Mutating a nanobody against a HicB family antitoxin

The target is a HicB family antitoxin from a type II toxin-antitoxin system of Eubacteriales. The site combines its N-terminal segment with a hydrophobic patch bordered by acidic residues.

Target sequence: MYKSTLQVAYPFIFHKEDNGGYFIESVDVQGAYTEIHENNISQGILLAEEVLGMTLADLIESGEDIPNPTPIENIKVENGFVNMITVDVEKYIRDMTLVKKTKS

Starting nanobody: QVQLVESGGGLVQAGGSLRLSCVVSGSNFNTSTFGWYRQAPGKQRELVAAINPFNITEYVDSVKGRFTISKDNAKKTVYLQMNSLKPEDTADYFCNLHSVLNKSEEVWGQGTQVTVSS

All structures and binding effects described here are computed predictions rather than measurements. Numbering is sequential along each chain and follows no antibody scheme.

At the start, the binder's CDR2 places Phe54 in the hydrophobic patch, while its Thr33, Leu47, Ala50 and Glu58 gather around target Tyr2. In CDR3, Lys103 forms a salt bridge with target Glu90. Each variant is built on and compared with the running best, initially this design.

Thr31→Leu, in CDR1, is predicted to impair binding. The threonine rests against target Ile60, but the variant yields no reliable model of the complex, so the cause is unclear.

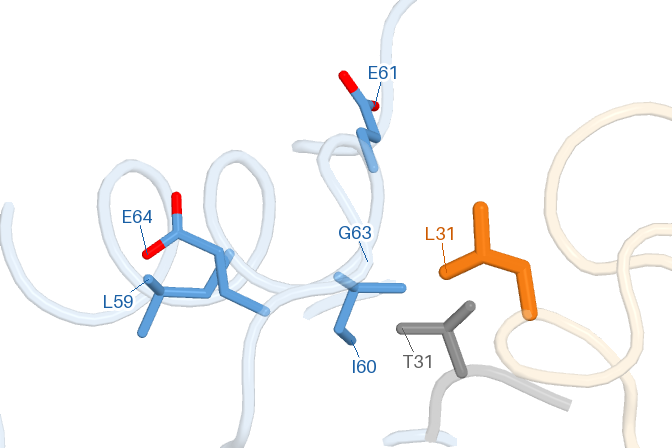
Thr31→Leu near target Ile60 and Glu61, with the old side chain gray, the new one orange and target residues blue. In every panel, a dashed line is a polar contact in that particular model; only those that persist from model to model count as bonds in the text.

Phe54→Leu, in CDR2, is predicted to improve binding and is carried forward. Leucine keeps the ring's contacts with target Leu6, Val8, Ile60 and Ile66, though not with Leu56 or, in this model, Val89. Binder Asn52 and Pro53 now reach target Leu6, and binder Asn30 hydrogen-bonds to the backbone of target Glu61, while some other contacts lapse. The smaller hydrophobic side chain may let the loop settle more snugly.

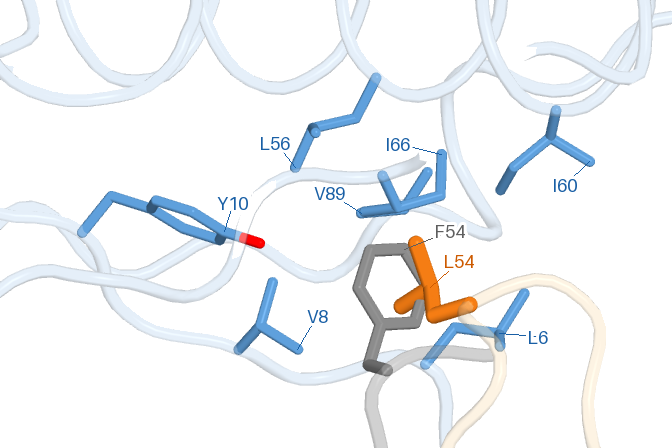
Phe54→Leu among target Leu6, Val8, Ile60 and Ile66.

With His98→Gln/Val100→Trp, in CDR3, predicted affinity increases, and both mutations join the running best. His98 has no stable contact by this stage, and glutamine only grazes target Met1 and Tyr2. Valine touches target Glu90, whereas the broad indole of tryptophan also covers Ser4, Thr5 and Leu6. Added burial is a plausible cause, although this variant cannot separate the two mutations.

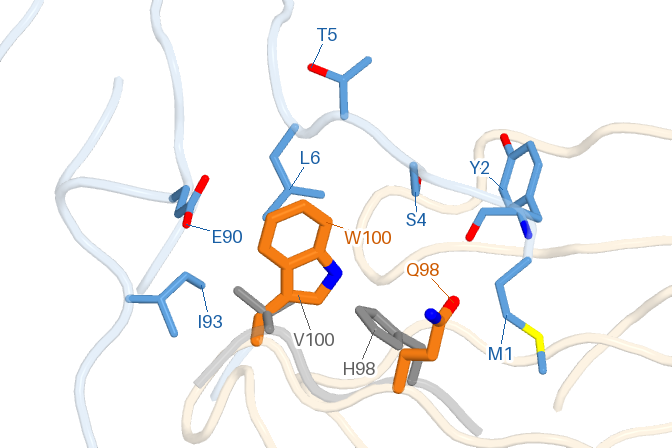
His98→Gln/Val100→Trp with target Met1, Tyr2, Ser4, Thr5, Leu6 and Glu90.

Ala50→Trp, in CDR2, is predicted to diminish binding. Both side chains touch target Tyr2, but binder Thr33 loses that tyrosine, and framework Asn73 loses its hydrogen bond to target Gly63. The large ring may crowd its neighbors.

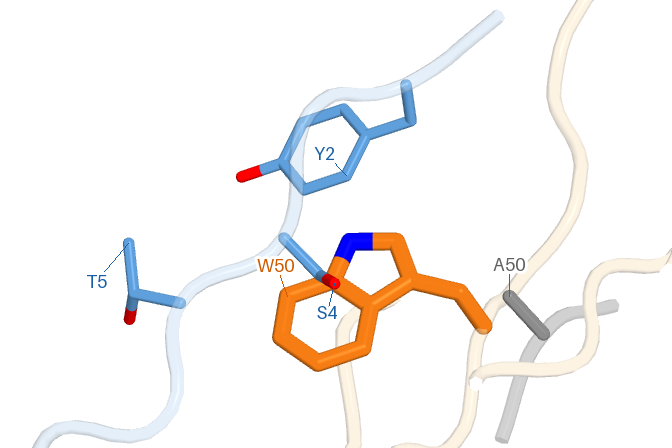
Ala50→Trp beside target Tyr2, Ser4 and Thr5.

Asn30→Gly/Pro53→Ile, spanning CDR1 and CDR2, is predicted to be severely damaging. Asn30 normally bonds to the backbone of target Glu61, and Pro53 lies against target Leu6 and Ile60. The variant cannot be placed reliably on the target. Either mutation could loosen a contact loop.

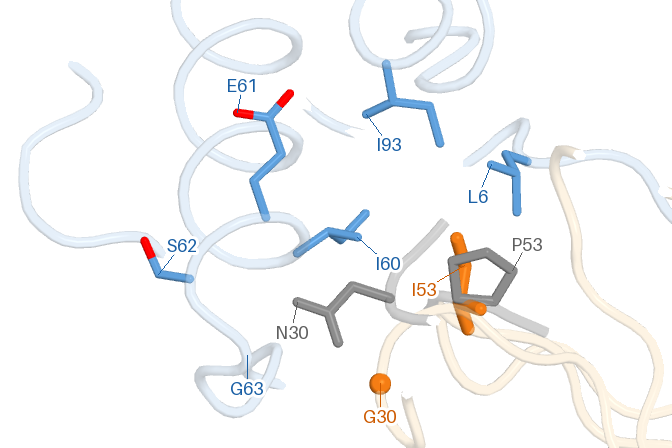
Asn30→Gly/Pro53→Ile near target Leu6, Ile60 and Glu61.

Predicted affinity decreases sharply with Asn55→Gly in CDR2. The asparagine only brushes target Ile66, and glycine has no lasting contact. Elsewhere, binder Asn52 loses target Thr5 and Leu6, and binder Thr33 loses target Ser4, although binder Trp100 gains target Val89. The cost in this background may therefore be indirect.

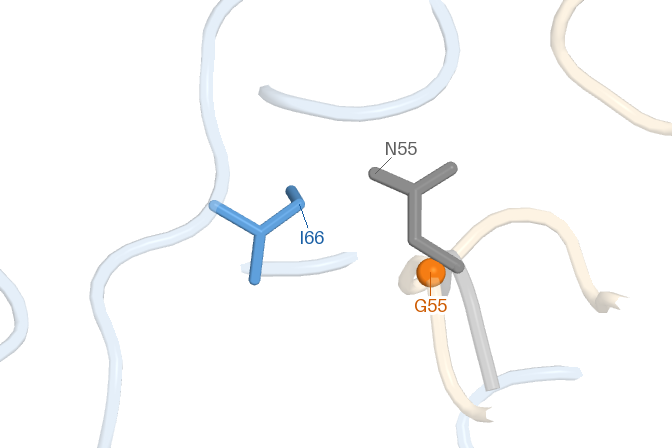
Asn55→Gly beside target Ile66.

Glu58→Asp, in CDR2, is predicted to boost binding and is retained. Aspartate keeps the negative charge on a side chain one methylene shorter. Both residues lie against target Tyr2, so the contacts do not explain the gain.

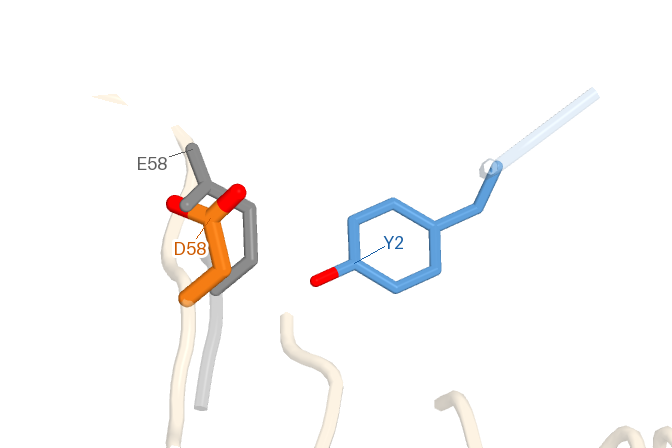
Glu58→Asp beside target Tyr2.

Asn55→Gly/Ile56→Gln is predicted to be tolerated, with no clear gain, so the running best stands. Glycine again gives up the light touch on target Ile66. Ile56 only skims target Val8, whereas glutamine hydrogen-bonds to the backbone of target Gln7; binder Asn52 meanwhile loses its bond to target Ser4. The new bond may offset the glycine's earlier cost, but the binder now also carries Asp58.

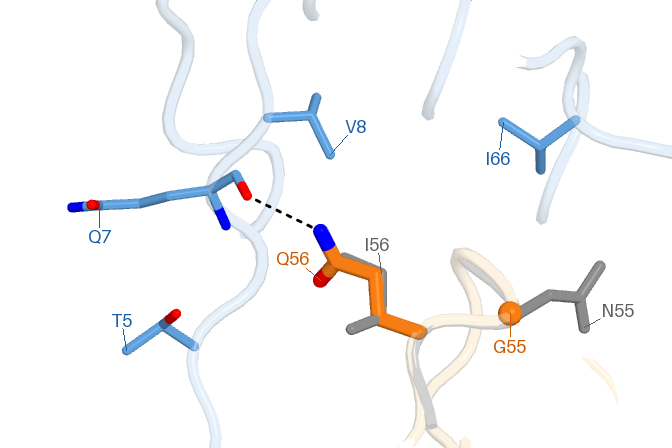
Asn55→Gly/Ile56→Gln with target Thr5, Gln7, Val8 and Ile66.

Asn52→Gly/Leu54→Ile is predicted to impair binding greatly. Glycine removes an amide from a residue that bonds to target Ser4 and the Thr5 backbone, while isoleucine moves the branch point of the side chain in the hydrophobic patch. No dependable complex emerges, and either change could be responsible.

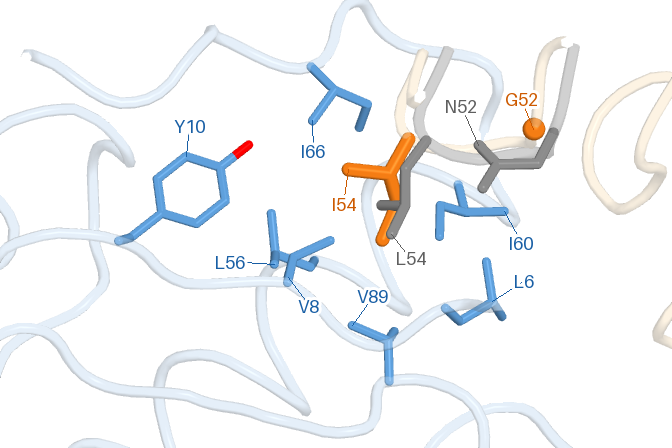
Asn52→Gly/Leu54→Ile among target Leu6, Val8, Ile60 and Ile66.

With Pro53→Val, predicted affinity decreases steeply. Proline contacts target Leu6 and Ile60, while the variant's placement is uncertain. Since valine is also hydrophobic and similar in size, the shape or backbone restraint of the proline ring probably matters.

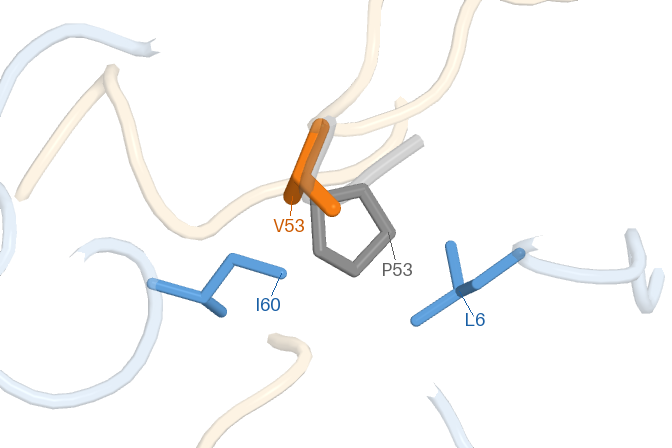
Pro53→Val near target Leu6 and Ile60.

Asn28→Asp/Ser32→Ala, in CDR1, leaves predicted affinity about the same and is not kept. Neither position engages the target steadily, before or after. Binder Asn30 and Thr31 gain some packing, while binder Asn52 loses its bond to target Ser4.

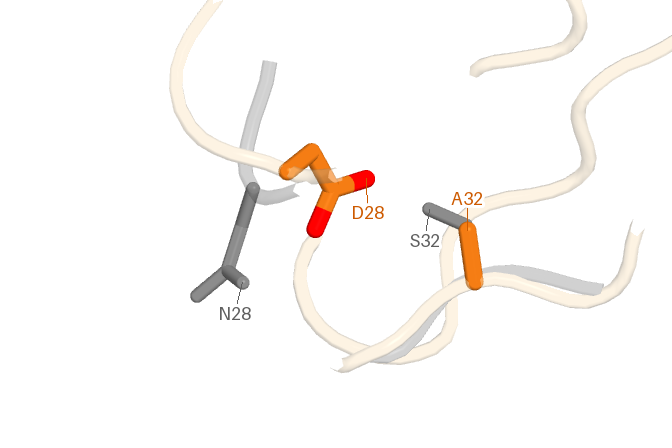
Asn28→Asp/Ser32→Ala, with no target residue close enough to draw.

Thr31→Ile/Phe34→Tyr, also in CDR1, is predicted to be neutral and is set aside. Isoleucine firms up the threonine's glancing contacts with target Glu61 and Ile93, while position 34 stays out of the interface. Contacts lost by binder Asn73 and Leu101 may cancel any benefit.

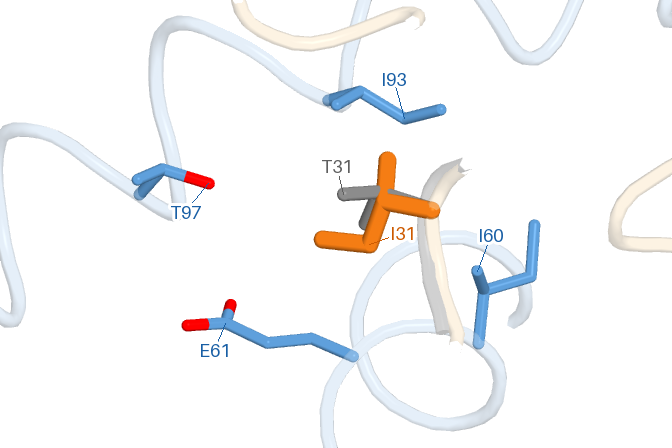
Thr31→Ile near target Ile60, Glu61 and Ile93.

Asn28→Asp alone is predicted to be tolerated, without displacing the running best. Contacts shift elsewhere, but neither the amide nor the carboxylate has a stable partner on the target.

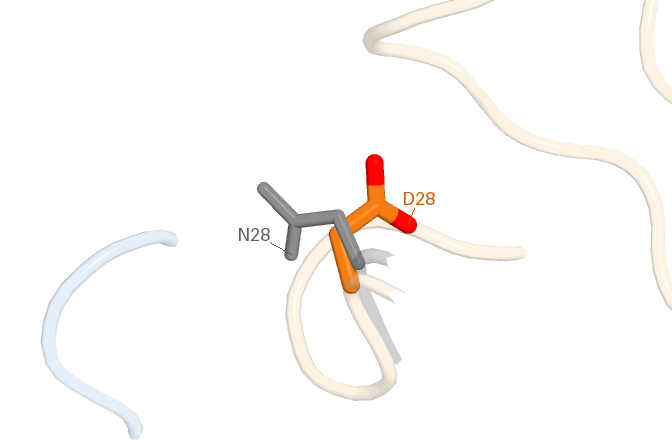
Asn28→Asp, with no target residue within drawing range.

The reversion Trp100→Val is predicted to diminish binding severely. Packing across target Ser4, Thr5, Leu6 and Glu90 gives way to faint contact with Leu6 and Ile93, and binder Asn30 loses its backbone partner. Because binder Gln98 remains, this variant isolates the value of the tryptophan, which probably lies in its broad surface.

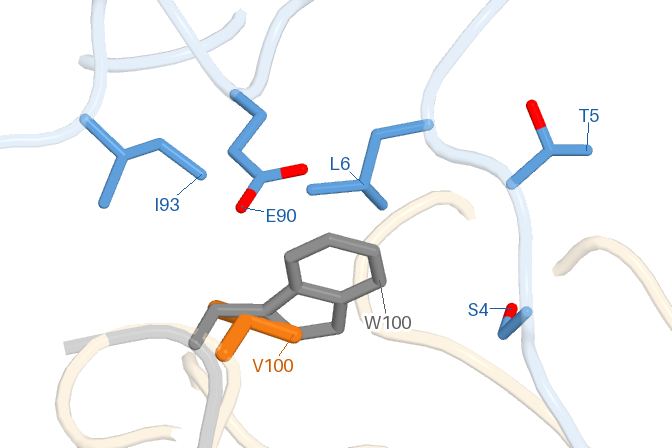
Trp100→Val with target Ser4, Thr5, Leu6, Glu90 and Ile93.

Asn30→Thr/Thr33→Asn is predicted to be damaging. Position 30 trades its backbone partner, target Glu61, for Ile60 and also touches Gly63. The more polar Asn33 scarcely reaches target Tyr2 and Ser4, against which threonine sits closely. That looser fit may contribute, but the two effects are not separated.

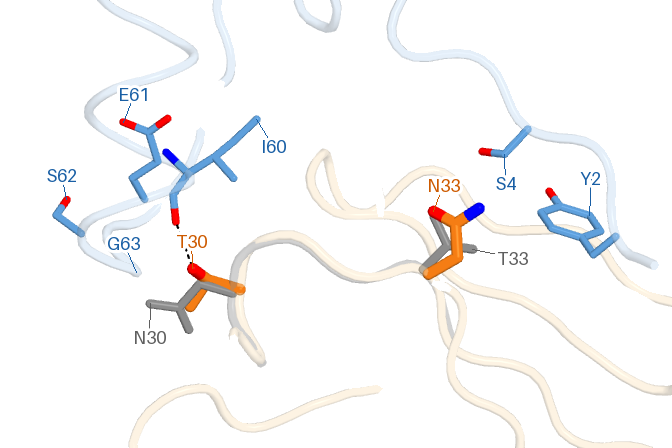
Asn30→Thr/Thr33→Asn with target Tyr2, Ser4, Ile60, Glu61 and Gly63.

For Ala50→Leu/Leu54→Met, predicted affinity decreases greatly. Leu50 still touches target Tyr2, but binder Thr33 loses it, as happens with Trp50. Methionine reaches target Tyr10 and Leu56 while leaving Leu6, and binder Asn52 loses its bonds to target Ser4 and Thr5. Either mutation may push CDR2 out of position.

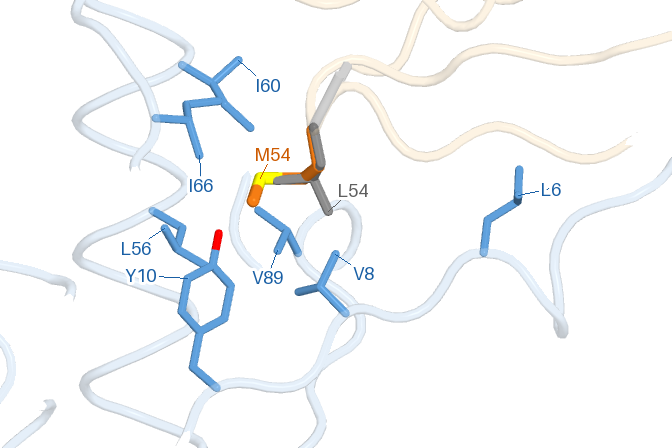
Leu54→Met among target Leu6, Val8, Tyr10, Leu56 and Ile60.

Ser32→Ala alone is predicted to leave binding essentially unchanged and is not adopted. Neither residue holds a target contact, which suggests that the hydroxyl is dispensable.

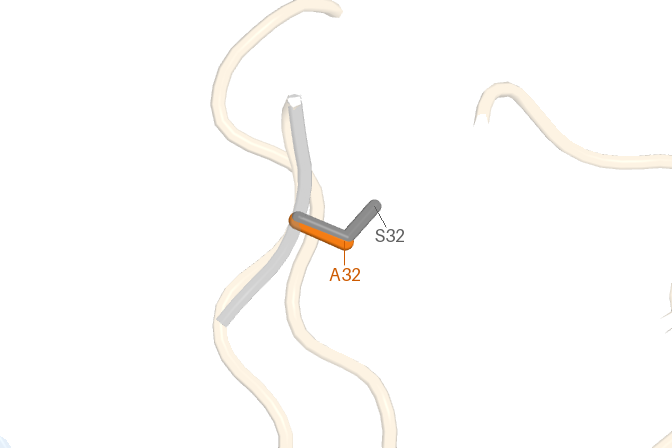
Ser32→Ala, with no target residue near enough to show.

Asn30→Lys is predicted to impair binding strongly. Lysine keeps the bond to the backbone of target Glu61 and adds contact with Gly63, but binder Asn73 loses both its packing and its hydrogen bond there. The long side chain may displace this framework contact, and it gains no salt bridge despite the acidic surroundings.

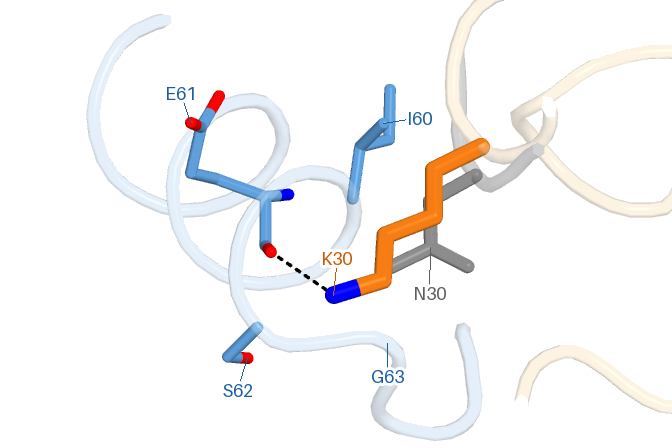
Asn30→Lys beside target Ile60, Glu61, Ser62 and Gly63.

Thr33→Ile is predicted to diminish binding. Isoleucine keeps target Tyr2 but loses Ser4, and binder Asn52 and Leu101 shed packing even as binder Gln98 gains some. Threonine's compact, partly polar side chain seems to suit this spot better.

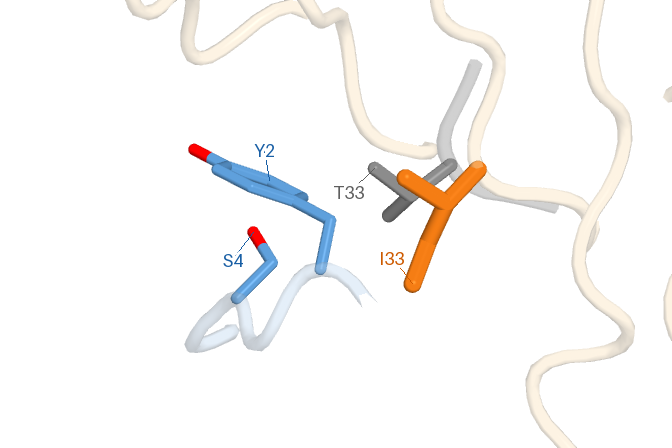
Thr33→Ile beside target Tyr2 and Ser4.

The best design overall carries Phe54→Leu/Glu58→Asp/His98→Gln/Val100→Trp. It is predicted to bind far better than the start, with moderate confidence in the modelled interface.

Final sequence: QVQLVESGGGLVQAGGSLRLSCVVSGSNFNTSTFGWYRQAPGKQRELVAAINPLNITDYVDSVKGRFTISKDNAKKTVYLQMNSLKPEDTADYFCNLQSWLNKSEEVWGQGTQVTVSS

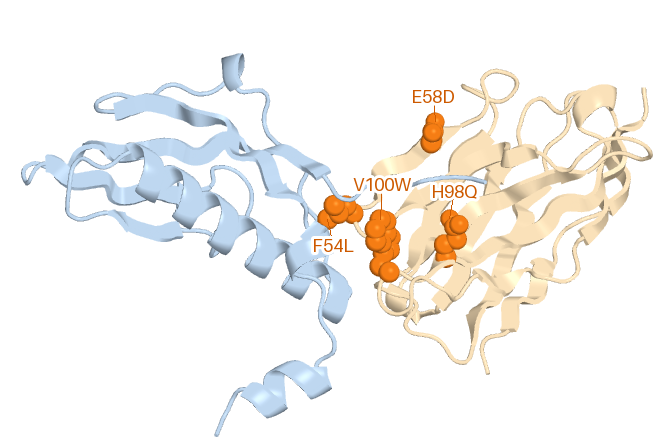
The final complex, with the target pale blue, the binder pale orange and the mutated side chains as orange spheres.

The predictions favor a binder that covers the hydrophobic patch while holding the target's N-terminal segment. Leucine is preferred over phenylalanine at binder position 54, where it meets target Leu6, Val8, Ile60, Ile66 and Val89 in the final model. Beside it, the binder's rigid Pro53 adds packing and its Asn52 supplies hydrogen bonds. In CDR3, a large aromatic residue, Trp100, spans target Ser4 to Leu6 and Glu90, supported by the binder's Leu101 and Lys103. The contribution of binder Gln98 is unresolved.

Around target Tyr2, the models favor compact binder residues, Thr33, Ala50 and Asp58, alongside framework Leu47. Near target Glu61 and Gly63, they favor the binder's short, polar Asn30 and Asn73, which bond to the backbone. Binder positions 28 and 32 accept conservative changes without predicted benefit. The changes to avoid in the binder are bulk at 50, replacement of Pro53 or Thr33, valine at 100, lysine at 30, leucine at 31 and glycine at 55 on its own.